A minibinder against an Acidilobus 5'-deoxynucleotidase

The surface this binder covered was a patchwork of helices and loops on a 5'-deoxynucleotidase from Acidilobus, offering nonpolar side chains, exposed backbone and some charged groups. The starting design was a three-helix minibinder of 70 residues. Every structure and binding outcome here was a computer prediction, not a measurement.

The target sequence: MRLPDVIVALNSLSRTGWMLRGVPSSLAESVSQHSFASALIAAEVASSAGLDPFKAAFIALVHDIGESVIGDISRSADIKEEKEAAERRAIEGLEISSLIKASAIEYSEGKTPEAQAAKVGDLVSTMLQGRYYEALGFKVSDIVTSSCKEAKDAIAKLSNGSKILETLSRNGIELNC

The starting binder: SRNPLLVVKEKFLDEIEKAAKERPNDQNIEQILQTVEQRLDFIADTADEDDAEQVQRIRQRIQRIYRLLQ

The two are predicted to dock like this:
Amino acid sequence: MRLPDVIVALNSLSRTGWMLRGVPSSLAESVSQHSFASALIAAEVASSAGLDPFKAAFIALVHDIGESVIGDISRSADIKEEKEAAERRAIEGLEISSLIKASAIEYSEGKTPEAQAAKVGDLVSTMLQGRYYEALGFKVSDIVTSSCKEAKDAIAKLSNGSKILETLSRNGIELNC
Amino acid sequence: SRNPLLVVKEKFLDEIEKAAKERPNDQNIEQILQTVEQRLDFIADTADEDDAEQVQRIRQRIQRIYRLLQ
């Protein structure tokens, strides 16, 4: 799968977690929309933490690139190992630049501070989208609560967690789980 | 199966089938199935020939889940 097909796939894939909770496909966030929001938040988080905001934003932008092959799949814990193996195989099989593949793998491994900032971006993006759907009357509170709690945990792993929370709060983003 | 791309598809179909049994009138479930089917076609095109039987079992399962809807 080459880059044009990857782009069209990510633009066309709705996030299944929303759809499974009754959000119609016409309103459901695409994988590419989620990746865009994740990248912006990762840049804010990384900048406030004294990290590289360009690297963190790029990792967040491409973190779901493997979903162009496998589609968006639920976050069930009983398939975590299989999901990780599928994501790695999907990424490695793409006919795209090694920079994009390496950045997606860096996200999956979660070992660098910029990958951890990107993870915060992913989780906060999901929480914000879920709050938007809650305001419209959709029953998505389980996703909002889990993404909020996971975001707090991810922030706690970073050395500047209080600065990150302050920066998010200045942007109107409160982590009240 | 040994192909993780197909294993995750089978596991996801467990969740979709449960949702189809609980909410047979939910049009979102039909749309999710259509997406799974489209992604399977791509996986089948790039998968090893050894996976062909597993792909066919997954296609047959998708058709059975469609019959739960309505």

Each candidate was built on the running best, initially the starting design, and compared with it. All mutations were in the binder.

1. With L5W, A19M and D51L, binding would probably have been compromised. Trp5 spread further than leucine, reaching target Val69 and Ala90, and Met19 settled against target Leu20. But the binder's Val8 and Phe12 lost packing nearby, suggesting that the added bulk disturbed the first helix.

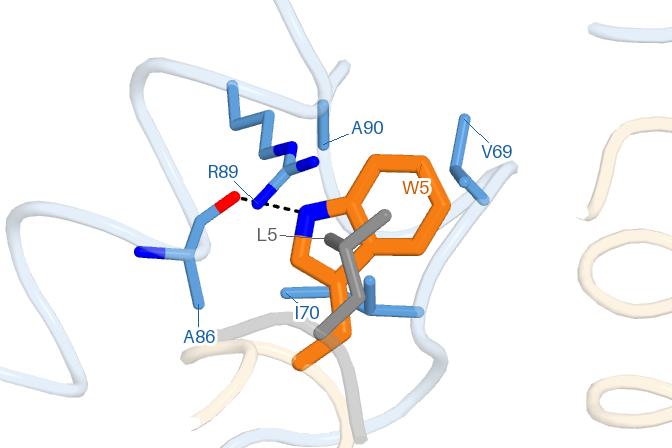
L5W beside target Ile70, Ala86 and Arg89, with the old side chain gray, the new one orange and target residues blue. Each close-up shows one of several predicted models, with close polar atoms joined by dashes; some don't hold up in repeat predictions, and the text doesn't count them.

2. P4I, L5W and N28A were predicted to reduce affinity sharply. Positions 4 and 5 both lost their hold on target Arg89. Asn28 had hydrogen-bonded to the backbone of target Met19 and Val23, which alanine's methyl group could not do. Either region might have been responsible.

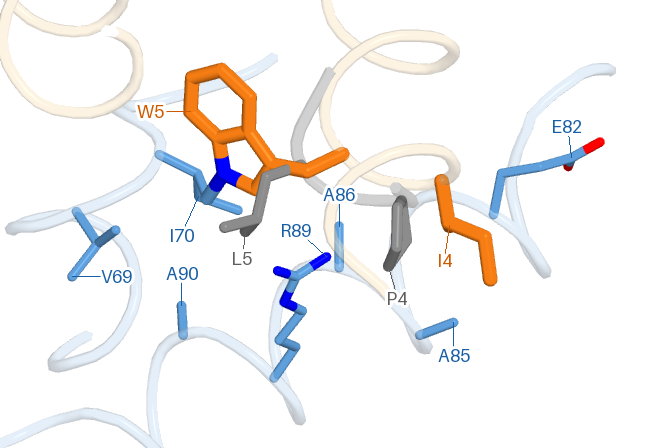
L5W and P4I near target Ile70, Glu82, Ala86 and Arg89.

3. With L5I, I32Y and R39K, the binder likely ranked far below the running best. Ile5 kept leucine's partners, while Lys39 still bonded to target Ser68 but left Ile70 and Gly71. Tyr32 gained backbone hydrogen bonds yet gave up target Leu20, perhaps fitting poorly where isoleucine had nestled.

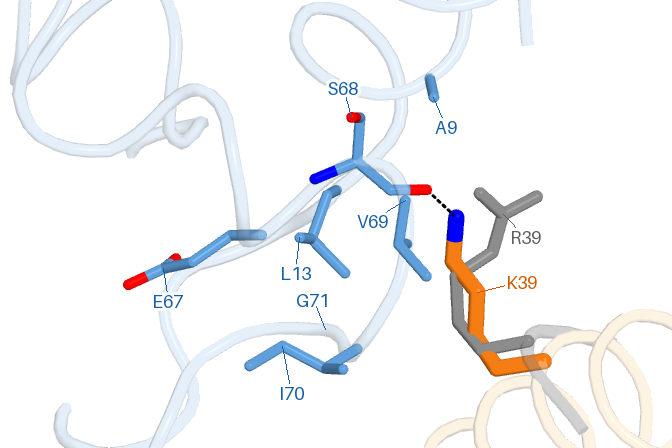
R39K with target Ser68, Ile70 and Gly71.

4. The F42I variant was predicted to bind more favorably than the running best. Both side chains rested on target Met1, so the contacts did not explain the gain, though a smaller nonpolar group may have fitted more easily. This candidate became the running best.

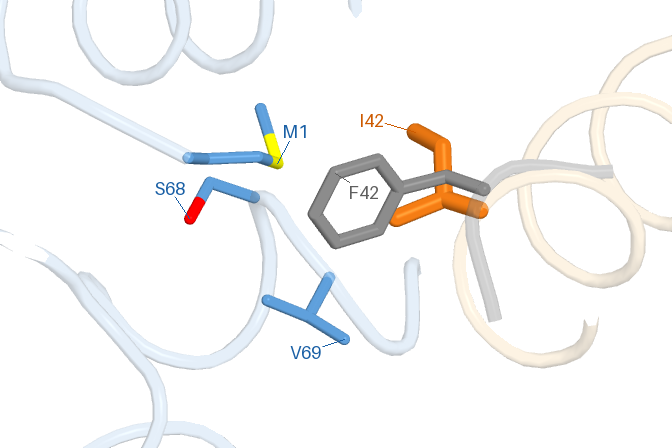
F42I beside target Met1, Ser68 and Val69.

5. With E15K, A19I and Y66R, binding would probably have been about the same. Despite the reversed charge, Lys15 stayed on target Leu20, and it hydrogen-bonded to Ser74. Ile19 only grazed the target and position 66 stayed clear of it. None was carried forward.

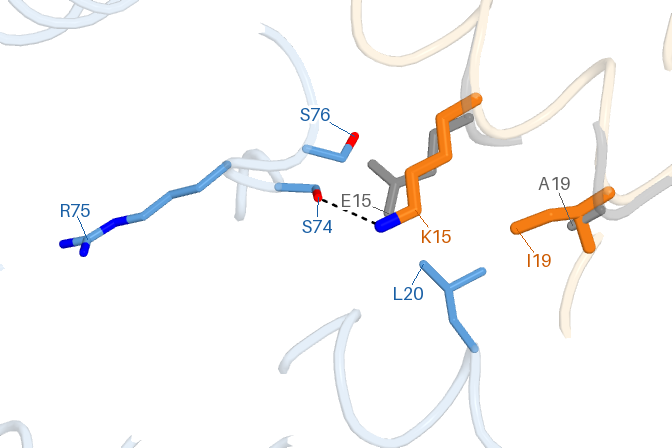
E15K and A19I near target Leu20 and Ser74.

6. T35D, R39K and I42L were predicted to reduce affinity. Lys39 lost arginine's hydrogen bond to the backbone of target Ser68, Leu42 loosened its contact with target Met1, and Asp35 made only glancing contact. The blame could not be divided among them.

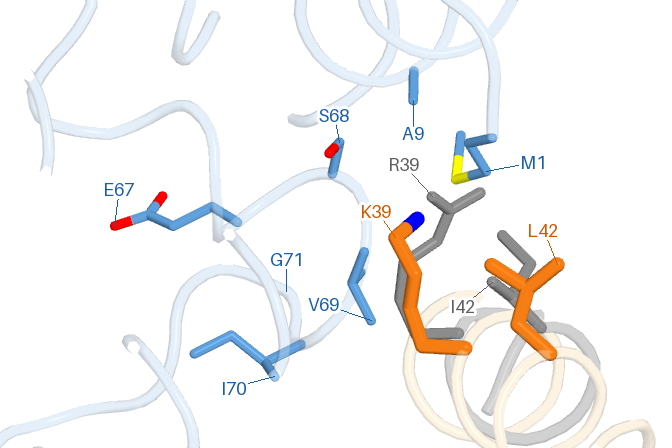
R39K and I42L with target Met1, Ser68, Val69 and Gly71.

7. With A19Y, I32S and I43L, the binder likely fell far below the running best. Tyr19 leaned on target Leu20, and position 43 still just brushed target Val69. The conspicuous change was at 32, where small, polar serine scarcely reached target Thr16, Met19 and Leu20, presumably leaving that largely nonpolar patch uncovered.

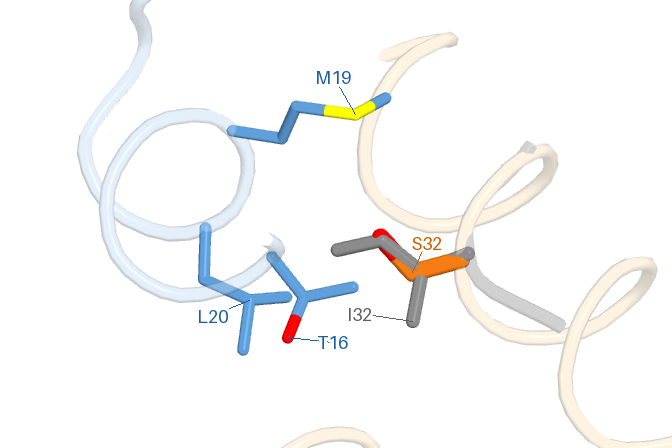
I32S facing target Thr16, Met19 and Leu20.

8. The A19N, R23F and Q31I variant was computed to bind about as favorably as the running best. Phe23 gave up arginine's hydrogen bond to the backbone of target Leu20, while Asn19 moved against that residue. Ile31 traded a hydrogen bond to target Ser25 for packing on Met19 and Ser25. Gains and losses may have cancelled, and the running best stood.

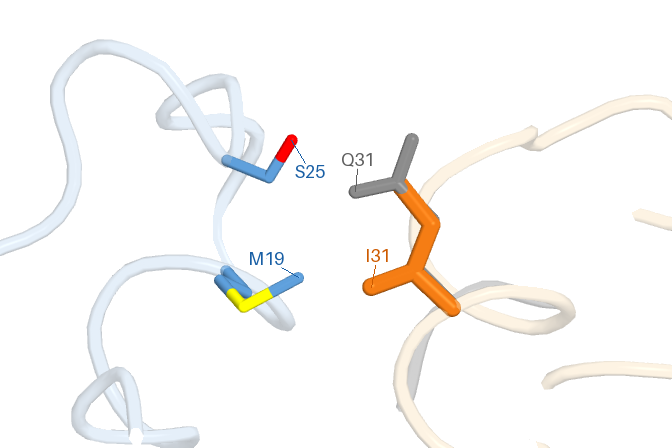
Q31I beside target Met19 and Ser25.

9. R23E, I32F and R39Q would probably have compromised binding severely. Glu23 lost the bond to target Leu20, and Gln39 kept neither arginine's packing nor its bond to target Ser68. Phe32 retained isoleucine's partners, so any cost of its ring was not evident from the contacts.

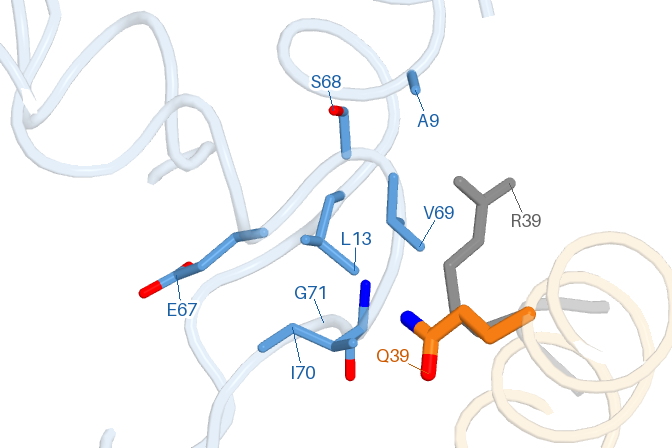
R39Q with target Leu13, Ser68, Ile70 and Gly71.

10. The prediction for N28D, T35I and I43M was a large loss of affinity. No reliable bound arrangement emerged, so the new contacts were unknown. One possible cause was that aspartate, unlike asparagine, could not donate hydrogen bonds to the target backbone around Met19 and Val23.

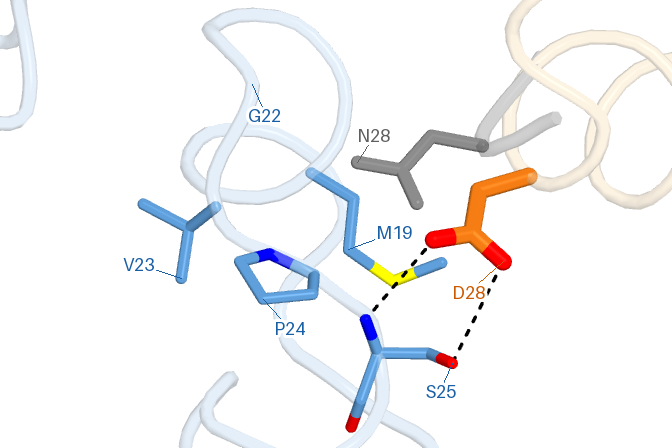
N28D near target Met19, Val23 and Ser25.

11. With K9I, T35Q and V55I, the binder likely ranked above the running best. Thr35 had hardly reached target Leu13, but the longer glutamine lay against it and hydrogen-bonded to the backbone of Ser14. That was the most plausible source of the gain, since Ile9 surrendered lysine's contacts with target Ile70 and position 55 stayed off the target. All three mutations were carried forward.

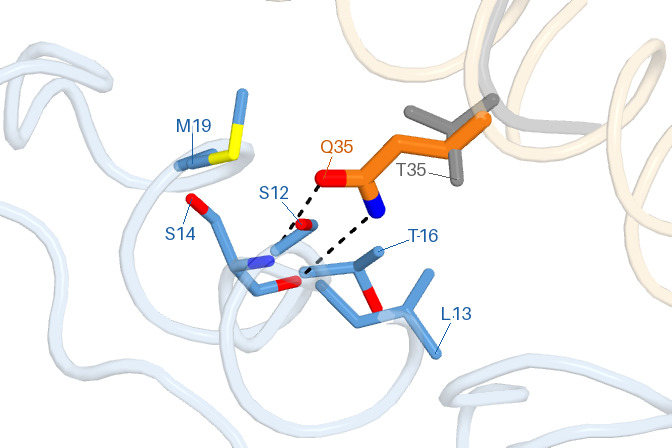
T35Q beside target Leu13 and Ser14.

12. The variant with L5E, Q31V, R39S and D51E was predicted to bind more favorably than the running best. Glu5 kept most of leucine's packing and formed a salt bridge to target Arg89. Glu51, longer than aspartate, paired with the same arginine, and the binder's Asn3 joined in. Val31 rested on target Met19 and Ser25. Ser39 exchanged arginine's bond to target Ser68 for bonds to the backbone of Val69 and Gly71. No single mutation could be credited, and the four together made the new running best.

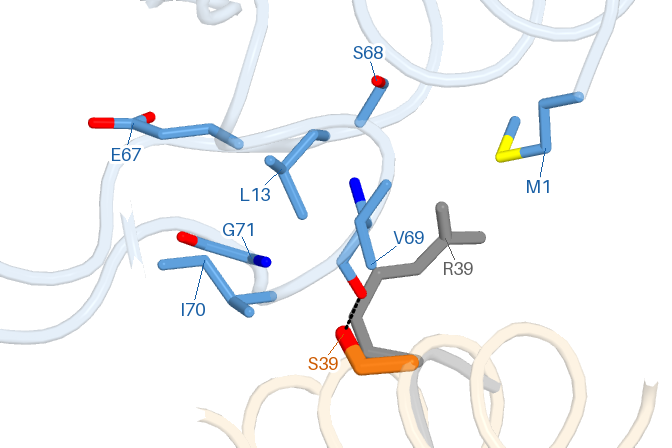
R39S with target Ser68, Val69, Ile70 and Gly71.

13. With N3W, I9V and Q35W, binding would probably have been badly compromised. Trp3 lost asparagine's hydrogen bond to target Arg89, and the binder's Glu5 shed packing there too. Trp35 covered more surface but forfeited the bond to target Ser14, while Val9 made no lasting contact. Bulk was apparently a poor substitute for well-placed polar groups.

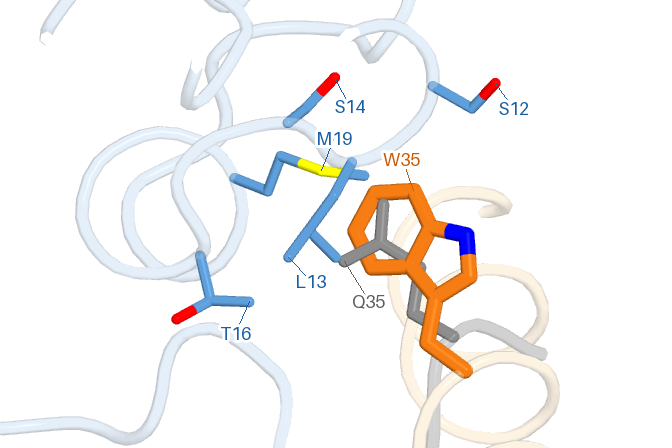
Q35W among target Leu13, Ser14, Thr16 and Met19.

14. D45K was predicted to be affinity-neutral. Neither side chain held a steady contact with the target, which probably explained why reversing the charge mattered so little, despite small shifts elsewhere. It was not kept.

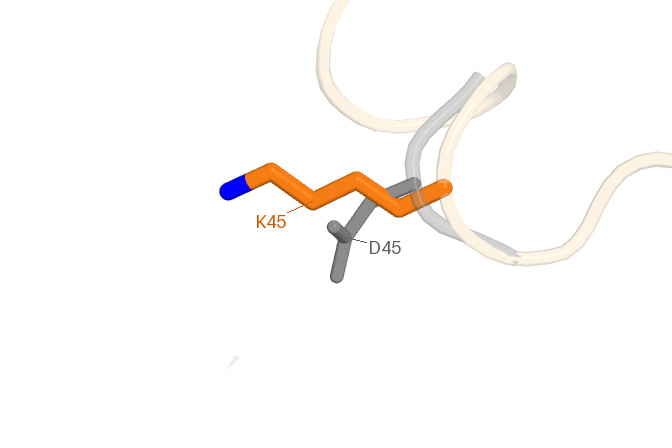
D45K, with no target residue close enough to be drawn.

15. With E5D, K11R and R23Y, the binder likely ranked far below the running best. Arg11 preserved lysine's salt bridge to target Asp78, and Tyr23 lost the bond to target Leu20. Asp5 kept only target Ile70 and no longer paired with Arg89, suggesting that the acid needed glutamate's extra carbon to reach.

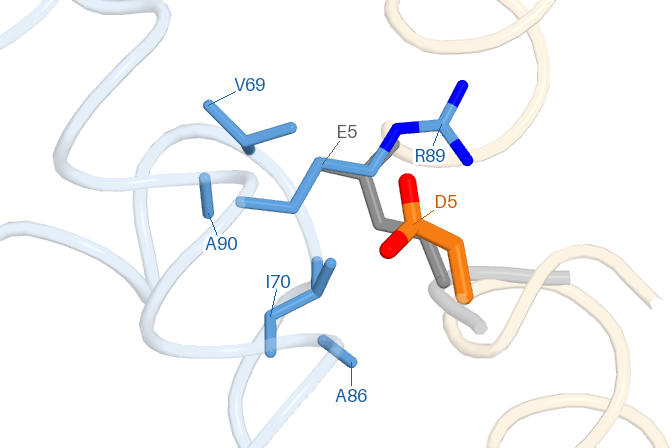
E5D near target Ile70, Ala86 and Arg89.

16. The F12H, R23I, N28K and Q35N variant was computed to bind far less favorably than the running best. His12 stayed on target Thr16 and Ile73 and bonded to Ser74. But Ile23, Lys28 and the shorter Asn35 each lost their predecessors' hydrogen bonds to the target backbone, a likely reason for the drop.

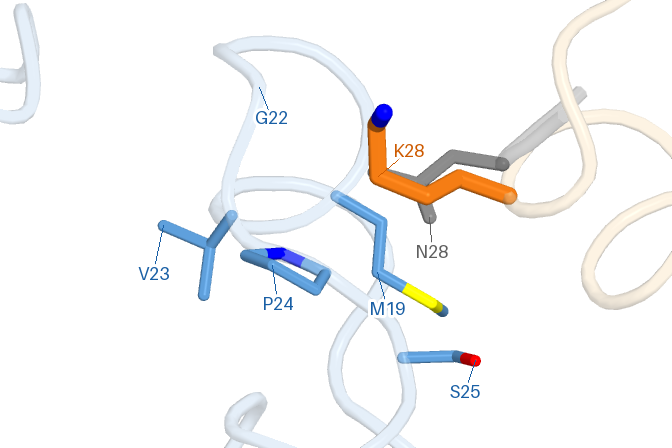
N28K beside target Met19, Gly22 and Pro24.

17. E5R, D26N, I43V and E51R would probably have compromised binding severely. Positions 26 and 43 were marginal contacts at most. The new arginines, however, abolished the salt bridges to target Arg89, and the binder's Asn3 let go of it as well. Repulsion between like charges was a reasonable explanation.

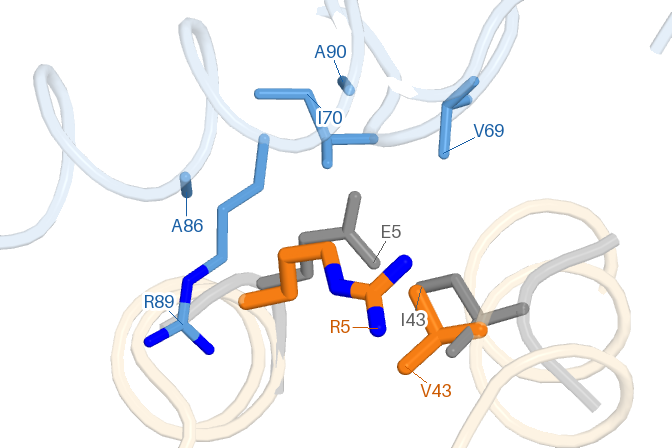
E5R and I43V with target Val69, Ile70 and Arg89.

The best design overall was candidate 12, carrying L5E, K9I, Q31V, T35Q, R39S, F42I, D51E and V55I. It was predicted to bind far better than the start, with a confidently modelled interface.

Its sequence: SRNPELVVIEKFLDEIEKAAKERPNDQNIEVILQQVEQSLDIIADTADEDEAEQIQRIRQRIQRIYRLLQ

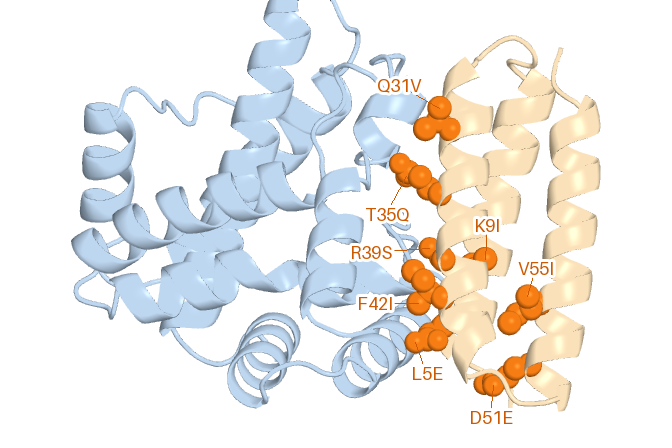
The final complex, with the target pale blue, the binder pale orange and side chains that differ from the start as orange spheres.

So what did this target want? The predictions favored glutamates at binder positions 5 and 51, long enough to reach target Arg89, with Asn3 alongside. Candidates that shortened the acid at 5 or reversed these charges fared badly. Along the first helix, Pro4, Val7 and Val8 covered the target helix around Glu82 and Ala86, Lys11 paired with target Asp78, and Phe12 sat on target Thr16 and Ile73.

On the second helix, the predictions favored compact nonpolar side chains, with Ile32 on target Thr16, Met19 and Leu20, and Ile42 on target Met1. Between and beside them, they favored neutral polar groups sized to meet the target backbone: Asn28, Gln35 and Ser39. Every candidate that replaced Asn28 or Ile32 did far worse, and those with tryptophan at 3, 5 or 35, or lysine or glutamine at 39, also lost ground. Those mutations always came with others, so the case against each remained an inference, and only F42I earned its predicted gain alone.